# Designing a minibinder for ubiquitinyl hydrolase 1

The target is a eukaryotic ubiquitinyl hydrolase 1.

Target sequence: MQQDAHEFLNYLLNTIADILQEERKQEKQNGRLPNGNIDTENNNSTPDPTWVHEIFQGTLTNETRCLTCETISSKDEDFLDLSVDVEQNTSITHCLRGFSNTETLCSEYKYYCEECRSKQEAHKRMKVKKLPMILALHLKRFKYMDQLHRYTKLSYRVVFPLELRLFNTSGDATNPDRMYDLVAVVVHCGSGPNRGHYIAIVKSHDFWLLFDDDIVEKIDAQAIEEFYGLTSDISKNSESGYILFYQSRD

Starting binder: RRRRRERIRRIIRRNGSDPEDIIEILQKLLKKFSDDDDDSDESLFVQLAKPLLRILLFIFVKALQ

Computed backbone of the complex, before any changes:
């Protein structure tokens, strides 16, 4: 489930921050830090680690427009990664545009409008308000199939470019667009979530390194397209990008 | 690219941390998941640990260079 990968990334980042904060507290108590803070900091009320937020956090705005009174209700949602639906023979840019598509709430899914005090038809869409320094993208490749009573892999071909330009779609965005470079990819190798394994591909200087457990392999940038998904019918196993990491130029 | 790595390094230090400390923690975590007896069908969570830790390690090692 894509939820598990999202939760694990969040867990790792927050765990690292918590460990470092605990080590700083113990060093202050033991007198190891020469600039030890005076007791004005409450050791029991440590705020969320801000480096995680400054590096990885973006913001989405959920807008709902009532079709009767046209009142817009909005709610900001912070994210450390984005999960995107995948379609056959598409690109990550196209998948991200689908993220902002307008959804119509009607029939049994009508929206309760506070202004109208009743359920109304509405339009719902997500807008990007803030783009992060490092954007983590999960491709939703694992889908539970009720008829099969198991998860299956969507091995769709999804192009993810080495350079990605994204726009903030909110009118109050602080950084209206950003250029991103692909810096890392988690690849899933196999036919399903419980079959196969995961490898890491990371950019190092002008080349890429592939980590498959203890095996390290140098590859060039042209080889990245081999991980878009089923574009080769030679192998029966799909090697497809699962989590993408993009780093902003600004 | 040097500018981006310098920004990450500054952010970490501004928040009271040292990139070398983060790298050390990531290396210990990666070793822990490498030492597991893991021939079994483990959860997606466990299978993702090594790749994600390697990616995070590379990001922060570059911040030292």
């Amino acid at each position: 489930m894509q939820q598990d990968a999202h939760e694990f990334l969040n867990y790792l980042l927050n765990t690292i921050a918590d460990i470092l904060q605990e080590e700083r507290k113990q060093e202050k108590q033991n007198g190891r830090l020469p600039n030890g803070n005076i007791d004005t900091e409450n050791n029991n009320s440590t705020p969320d680690p801000t480096w995680v937020h400054e590096i990885f956090q973006g913001t989405l705005t959920n807008e709902t427009r009532c079709l009767t009174c046209e009142t817009i209700s909005s709610k900001d949602e912070d994210f450390l990664d984005l999960s995107v639906d995948v379609e056959q023979n598409t690109s990550i840019t196209h998948c991200l545009r689908g993220f902002s598509n307008t959804e119509t709430l009607c029939s049994e899914y009508k929206y309760y409008c506070e202004e109208c005090r009743s359920k109304q038809e509405a339009h719902k869409r997500m807008k990007v308000k803030k783009l992060p320094m490092i954007l983590a993208l999960h491709l939703k490749r694992f889908k539970y199939m009720d008829q099969l009573h198991r998860y299956t892999k969507l091995s769709y071909r999804v192009v993810f470019p080495l350079e990605l330009r994204l726009f903030n779609t909110s009118g109050d965005a602080t950084n209206p667009d950003r250029m991103y470079d692909l810096v890392a990819v988690v690849v899933h190798c196999g036919s399903g979530p419980n079959r196969g394994h995961y490898i890491a591909i990371v950019k190092s200087h002008d080349f890429w390194l592939l980590f498959d457990d203890d095996i390290v392999e140098k590859i060039d940038a042209q080889a990245i397209e081999e991980f878009y998904g089923l574009t080769s019918d030679i192998s029966k196993n799909s090697e497809s990008g699962y989590i993408l990491f993009y780093q902003s130029r600004d | 690219r040097r500018r981006r790595r310098e920004r990450i390094r500054r952010i970490i230090r501004r928040n009271g941390s040292d990139p070398e400390d983060i790298i050390e923690i990531l290396q210990k975590l990666l070793k822990k998941f490498s030492d597991d007896d893991d021939d079994s069908d483990e959860s997606l969570f466990v299978q993702l640990a090594k790749p994600l830790l390697r990616i995070l390690l590379f990001i922060f090692v570059k911040a030292l260079q």

All structures and mutation effects described here come from computational prediction, and none has been measured.

## 1. R1Y+L53F+I55M

Binder Arg1 has no lasting contact, while in helix 3, Leu53 rests on the target's Leu12 and Ile55 on its Ala184, Ala200 and Phe245. How do these replacements compare with the incumbent, the best design so far and here the starting binder?

They bring a large predicted loss. The model cannot place the binder reliably, so no new contacts explain the result.

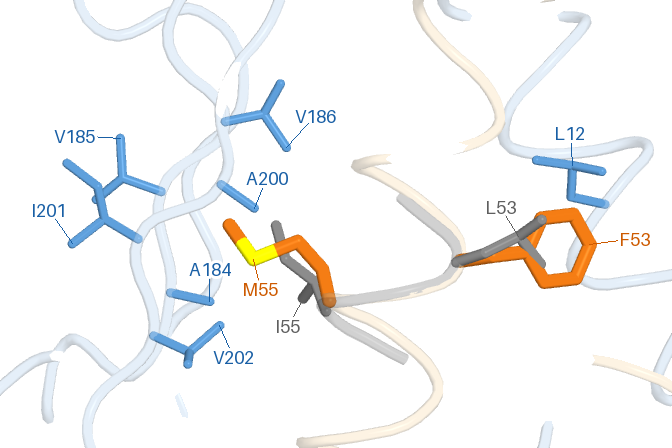
I55M and L53F near target Leu12, Ala184 and Ala200, with old side chains gray, new ones orange and target residues blue. Here and below, any dashes link polar atoms that lie close in one sampled model; the text counts only contacts that most of the models share.

## 2. N15L+L48Y+F58W

Binder Asn15 touches the target's Thr50 and Trp51, Leu48 its Ala5, Tyr198 and Tyr242, and Phe58 its Val202, Ser204 and Leu209. What does added bulk do?

Predicted affinity is about unchanged, and the incumbent stays. The binder shifts: Leu15 loses touch, Tyr48 reaches target Asp4 and Phe8, and Trp58 hydrogen-bonds to the backbone of target Lys203. Gains and losses may cancel.

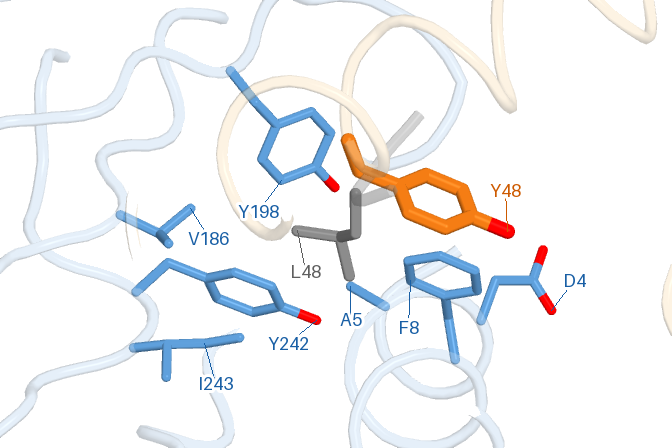
L48Y beside target Asp4, Ala5, Phe8 and Tyr198.

## 3. I11L+D18T+L29M

In helix 1, binder Ile11 lies against the target's Trp51, Glu54, Ile55 and Met133. Binder Asp18 has no regular partner, and Leu29 grazes target Leu12. Do these substitutions matter?

By the model, binding is about as likely as before, so none is kept. Leu11 holds only target Glu54, but extra packing by binder helix 3 may compensate.

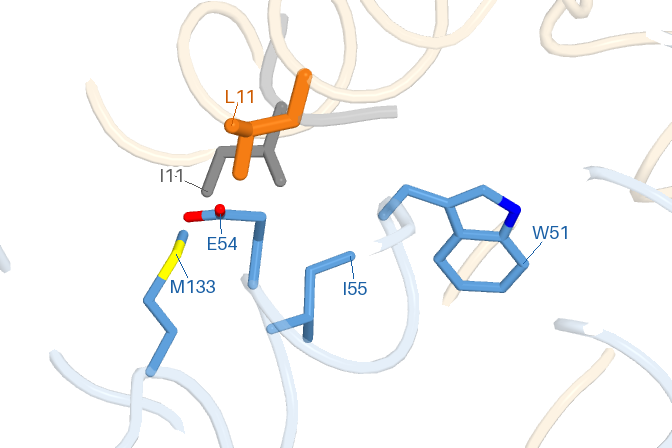
I11L with target Trp51, Glu54, Ile55 and Met133.

## 4. L48F+I55L+K62G

Binder Leu48 and Ile55 sit against the target's Tyr198 and Phe245, respectively, and Lys62 hydrogen-bonds to its Lys203 backbone. What follows when all three change?

The mutations are predicted to destabilize the complex severely and are dropped. No dependable pose emerges. Altered packing or glycine's weak helix preference could be responsible.

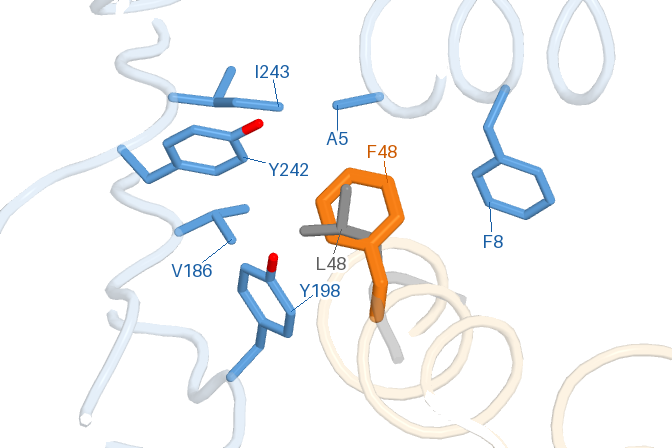
L48F near target Ala5, Phe8, Tyr198 and Tyr242.

## 5. F45Y+L48F+I55F

Binder Phe45 leans on target Phe8, further along the helix that carries Leu48 and Ile55. How does this face fare with aromatic rings at all three positions?

It is far less likely to bind, by the model, and the incumbent stands. Again the pose is uncertain. Crowding is plausible, and every design without a reliable pose so far has replaced binder Ile55.

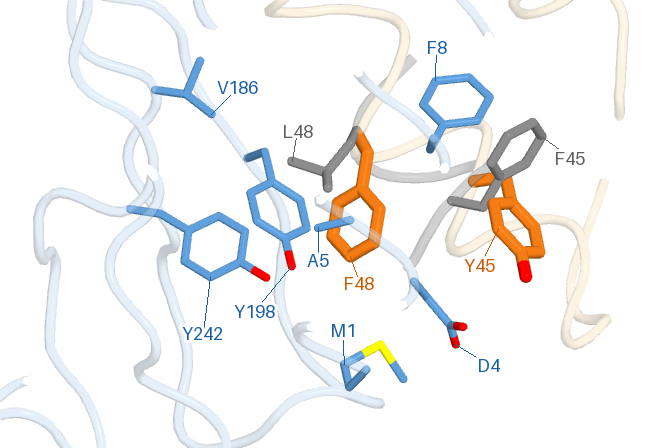
L48F and F45Y near target Asp4, Ala5, Phe8 and Tyr198.

## 6. I12M+I22W+P51M

Binder Ile12 brushes the target's Trp51, Ile22 meets its Leu20 and Trp51, and Pro51 nestles against its Val186, Tyr198 and Ile199. What happens with larger side chains?

They are expected to reduce affinity and are discarded. Met12 and Trp22 add packing, while Met51 trades target Val186 for Ala200, and binder Arg54 leaves target Phe211. Compact proline may seat helix 3 better.

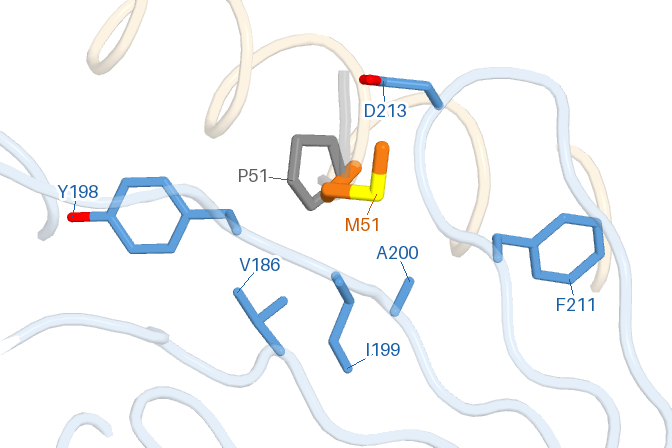
P51M among target Val186, Tyr198, Ile199 and Ala200.

## 7. I8L+I55L+F58H

Binder Ile8 skims the target around Met133, Ile55 covers its Ala184, Ala200 and Phe245, and Phe58 lies across its Val202. How do two leucines and a histidine compare?

The result is a predicted loss, leaving the incumbent in place. Leu8 packs more closely, but Leu55 exchanges target Ala200 for Val202, His58 gives up target Ser204 and Leu209, and binder Ile59 leaves target Ile134. Leucine's different branching may fit poorly at 55.

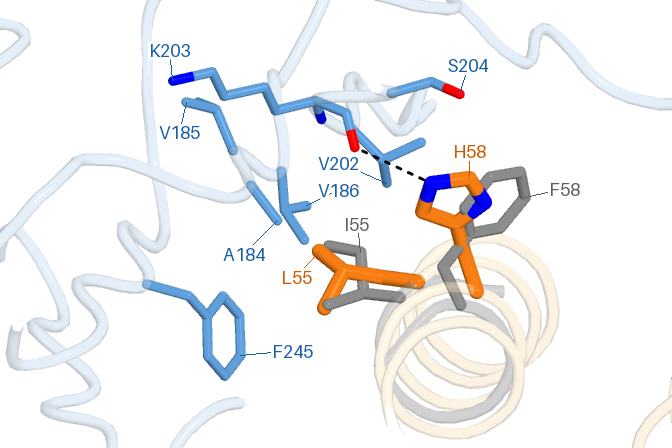
I55L and F58H beside target Ala184, Val202, Lys203 and Phe245.

## 8. R4G+D21S+L48V

Binder Arg4 forms a salt bridge with target Asp181 but also lies near the similarly charged target Arg249. Binder Asp21 grazes target Leu20, and Leu48 contacts target Ala5, Tyr198 and Tyr242. What does trimming them do?

There is little predicted change, and the incumbent remains. Gly4 makes a backbone hydrogen bond with target Arg249, and Val48 still reaches target Ala5 and Tyr198. Relief from repulsion may offset the lost salt bridge.

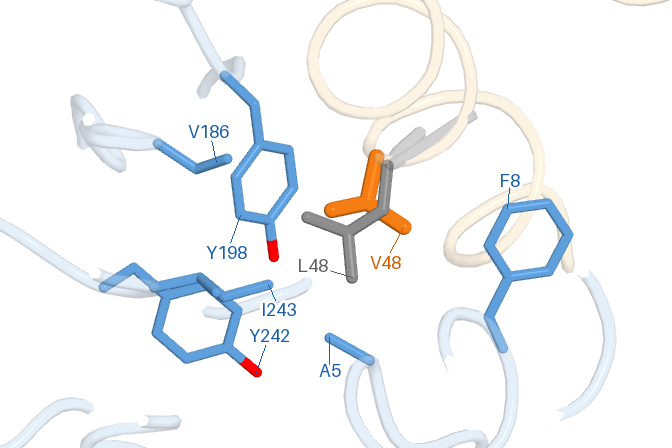
L48V with target Ala5, Phe8 and Tyr198.

## 9. I11V+N15H+L44A

Binder Ile11 and Asn15 flank target Trp51, while Leu44 touches target Met1 and Tyr198. What comes of shortening two side chains and introducing histidine?

This design is expected to enhance affinity and becomes the incumbent. Val11 keeps isoleucine's partners, His15 adds a hydrogen bond to target Glu54, and Ala44 retains only target Met1. The new bond may help, though no mutation is tested alone.

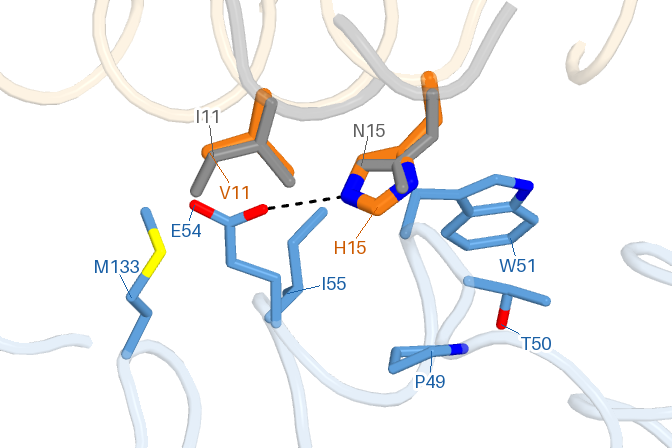
N15H and I11V against target Thr50, Trp51, Glu54 and Met133.

## 10. I12L+F33Y+L53I

Binder Ile12 only just reaches the target's Trp51 and Ile55, Phe33 has no consistent partner, and Leu53 rests on target Leu12. Do such conservative mutations register?

They give a predicted gain, and all are carried forward. Binder Leu12 now packs against target Trp51, Tyr33 grazes target Phe8, and Ile53 keeps leucine's contact. Closer packing on the tryptophan may contribute, although Met12 also achieved it in a design that lost ground.

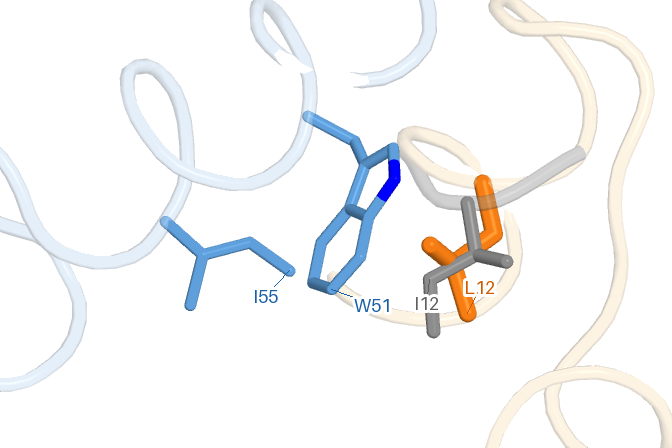
I12L beside target Trp51 and Ile55.

## 11. R2Y+V11K+L26A

Binder Arg2 makes no persistent contact, Val11 occupies the patch around target Trp51 and Met133, and Leu26 touches target Ile16. How does the interface respond?

The design is less likely to bind, by the model, and is set aside. The binder moves, none of the new residues holds a contact, and binder Arg14 loses its salt bridge to target Glu54. A charge at 11 and a shortened side chain at 26 probably both sacrifice hydrophobic packing.

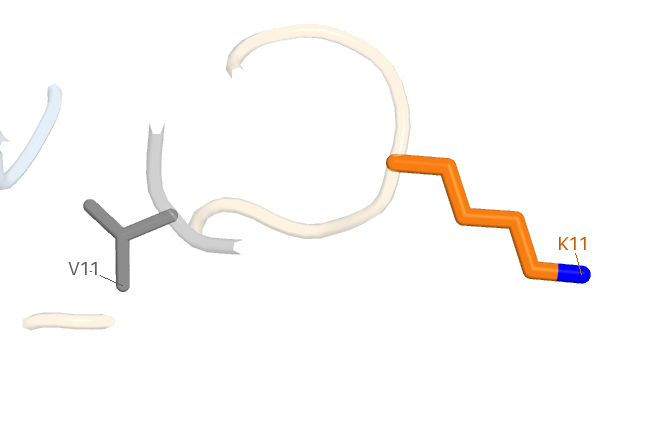
V11K with the earlier binder superimposed on the new pose, where no target residue is near enough to be drawn.

## 12. R1N+D21S+I55L

Binder Arg1 now lies near target Lys203, another positive charge. Binder Asp21 contacts target Leu20, and Ile55 still covers target Ala184, Ala200 and Phe245. What does leucine do in this company?

The combination is predicted to destabilize the complex, so the incumbent holds. Asn1 and Ser21 have no regular partners. As in design 7, Leu55 leaves target Ala200 and binder Ile59 leaves target Ile134, which strengthens the suspicion that shape matters at 55.

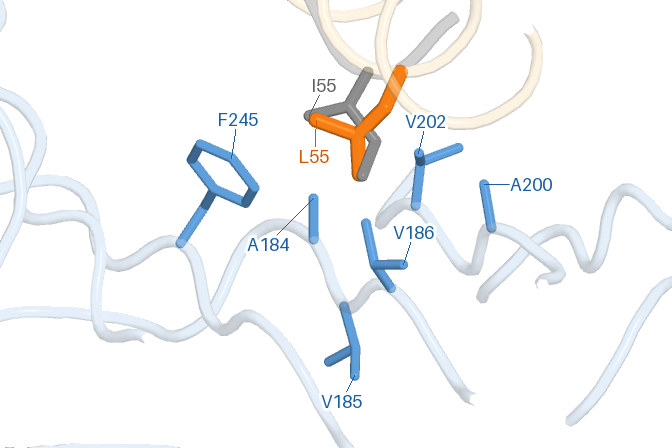
I55L among target Ala184, Ala200, Val202 and Phe245.

## 13. S17T+L56V+F60Y

Binder Ser17 brushes the target's Leu20, Leu56 presses on its Leu12, Leu13 and Phe56, and Phe60 meets its Trp51. How much do these small chemical differences count?

They are expected to reduce affinity sharply and are rejected. Thr17 packs against target Leu20 and Tyr60 keeps target Trp51, but Val56 hardly reaches its neighbors. Valine may be too short, and tyrosine's hydroxyl may suit these oily surroundings poorly.

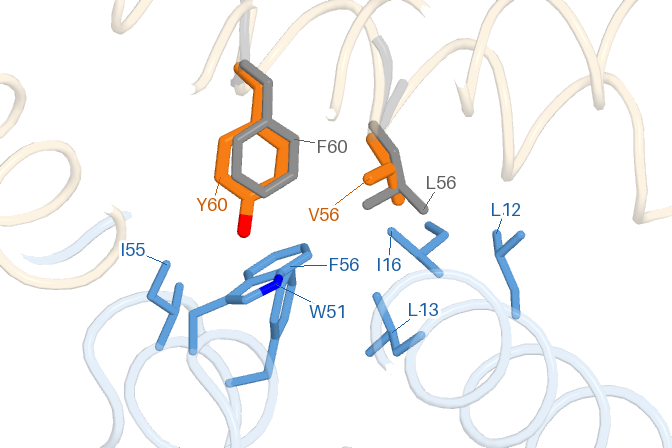
L56V and F60Y with target Leu12, Leu13, Trp51 and Phe56.

## 14. R4G+R5D+F58M

Binder Arg4 lies against the target's Arg249, Arg5 against its Gln247, and Phe58 across its Val202, Lys203 and Ser204. What is the effect of removing two positive charges and a ring?

The model makes this design more likely to bind, and it takes over as incumbent. Gly4 bonds to target Arg249 through the backbone, Asp5 and binder Lys62 hydrogen-bond to target Gln247, and Met58 keeps target Val202. Less positive charge near Arg249 may help, but R4G also appeared in the neutral design 8, so credit remains shared.

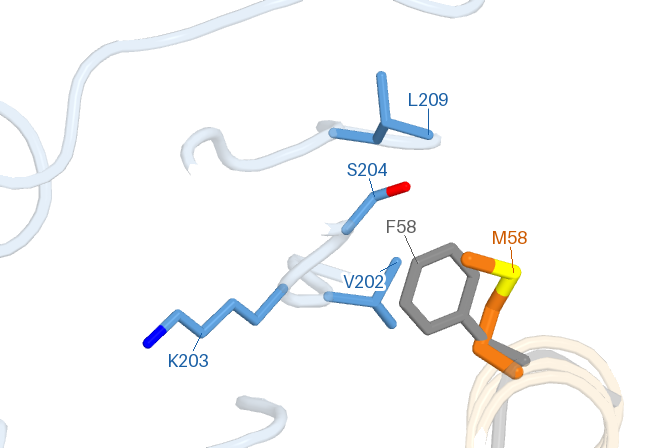
F58M beside target Val202, Lys203 and Ser204.

## 15. E6R+D18T+A49Q

Binder Glu6 and Asp18 have no stable target contacts, and Ala49 touches target Phe8. What happens when both acids go and alanine grows?

Expected affinity barely moves, and the incumbent is retained. Arg6 and Thr18 remain unengaged, while Gln49 still contacts target Phe8. The largely preserved interface probably explains the tie.

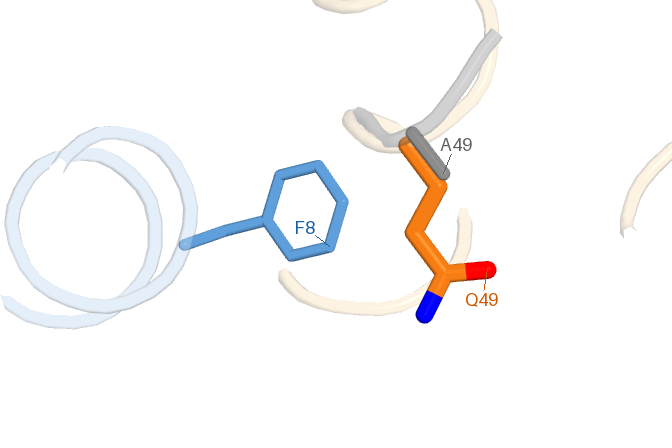
A49Q next to target Phe8.

## 16. L29M+P51R+I55T

Binder Leu29 skims the target's Leu12 and Ile16, Pro51 meets its Tyr198 and Ile199, and Ile55 now spans its Ala184, Val186, Ala200, Val202 and Phe245. How do polar residues fare in helix 3?

They come with a predicted loss and are not kept. Met29 packs more closely and Arg51 gains a salt bridge to target Asp213, but Thr55 holds only target Phe245. The bridge apparently cannot repay the lost hydrophobic contact.

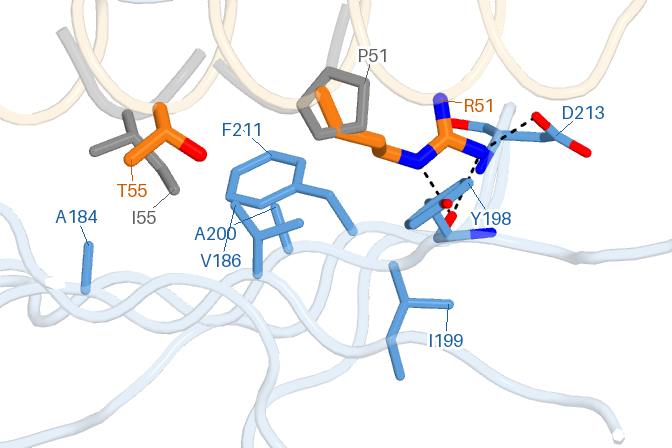
P51R and I55T near target Ala184, Tyr198, Ala200 and Asp213.

## 17. I25R+L48V+A49Q

In helix 2, binder Ile25 contacts the target's Ile16, Ile19 and Leu20. Binder Leu48 touches target Ala5 and Tyr198, and Ala49 target Phe8. What does exchanging isoleucine for a charge do here?

Predicted stability is roughly level, so the incumbent continues. Arg25 forms a salt bridge with target Glu27, despite nearby Arg24, and Val48 and Gln49 reach target Leu12. These contacts may make up for the lost packing.

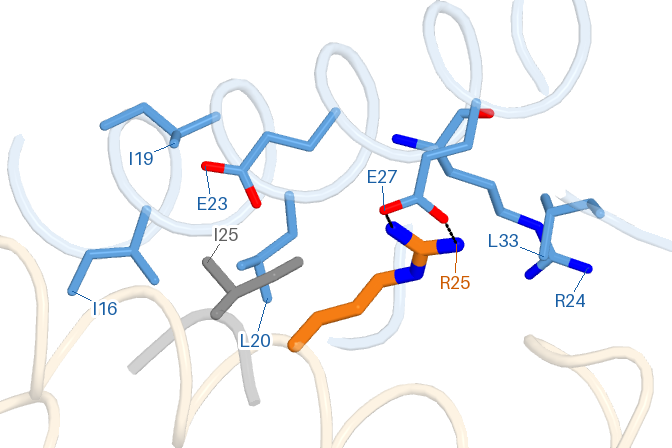
I25R with target Ile16, Leu20, Arg24 and Glu27.

## 18. G4L+R14N+F60V

Binder Gly4 bonds to the target's Arg249 backbone, Arg14 pairs with its Glu54, and Phe60 covers its Trp51, Ile55 and Phe56. How does this redistribution of bulk turn out?

It is predicted to destabilize the complex greatly, and the incumbent stays. Leu4 swaps the backbone bond for packing around target Met133, Asn14 loses the salt bridge, and Val60 scarcely reaches target Trp51. Any of these losses could contribute.

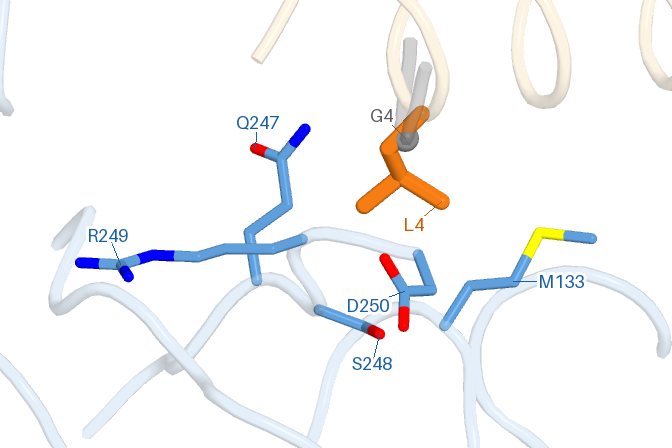
G4L near target Met133, Gln247, Ser248 and Arg249.

## What the predictions favor

Design 14 is the best overall, with a large predicted gain over the start. It combines R4G+R5D+I11V+I12L+N15H+F33Y+L44A+L53I+F58M.

Final binder: RRRGDERIRRVLRRHGSDPEDIIEILQKLLKKYSDDDDDSDESAFVQLAKPLIRILLMIFVKALQ

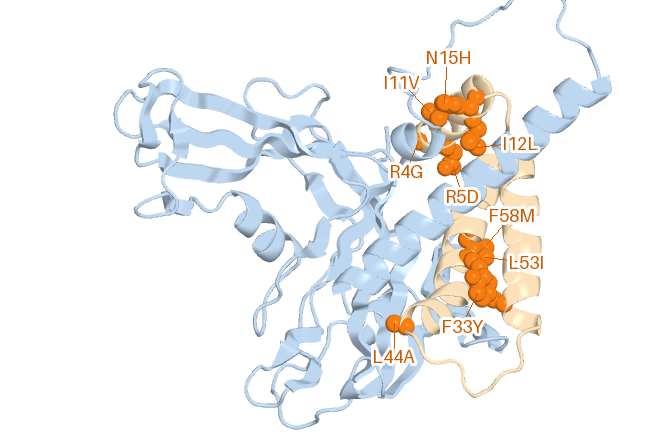
The whole final complex, with the target pale blue, the binder pale orange and side chains that differ from the start as orange spheres.

Because mutations come in groups, these preferences are inferences. The predictions favor a closely fitted hydrophobic face on binder helix 3: compact Pro51 against target Tyr198, Leu52 against target Phe8 and Phe245, Ile55 over target Ala184 and Ala200, Leu56 on target Leu12 and Leu13, and Phe60 by target Trp51. Every design replacing binder residue 51, 55, 56 or 60 is predicted to bind less well. Binder position 48 tolerates valine or tyrosine, and 58 accepts methionine.

On binder helix 1, the model favors nonpolar Val11 and Leu12 around target Trp51, with Arg14 and His15 engaging target Glu54. Gly4 and Asp5 suit the region near target Gln247 and Arg249. Helix 2 adds hydrophobic contact with target Ile16 and Leu20, while binder positions 6 and 18 appear permissive.

The predictions argue against putting a charge at binder position 11, shrinking 56 or 60, or trading the fit of Ile55 for extra contacts elsewhere.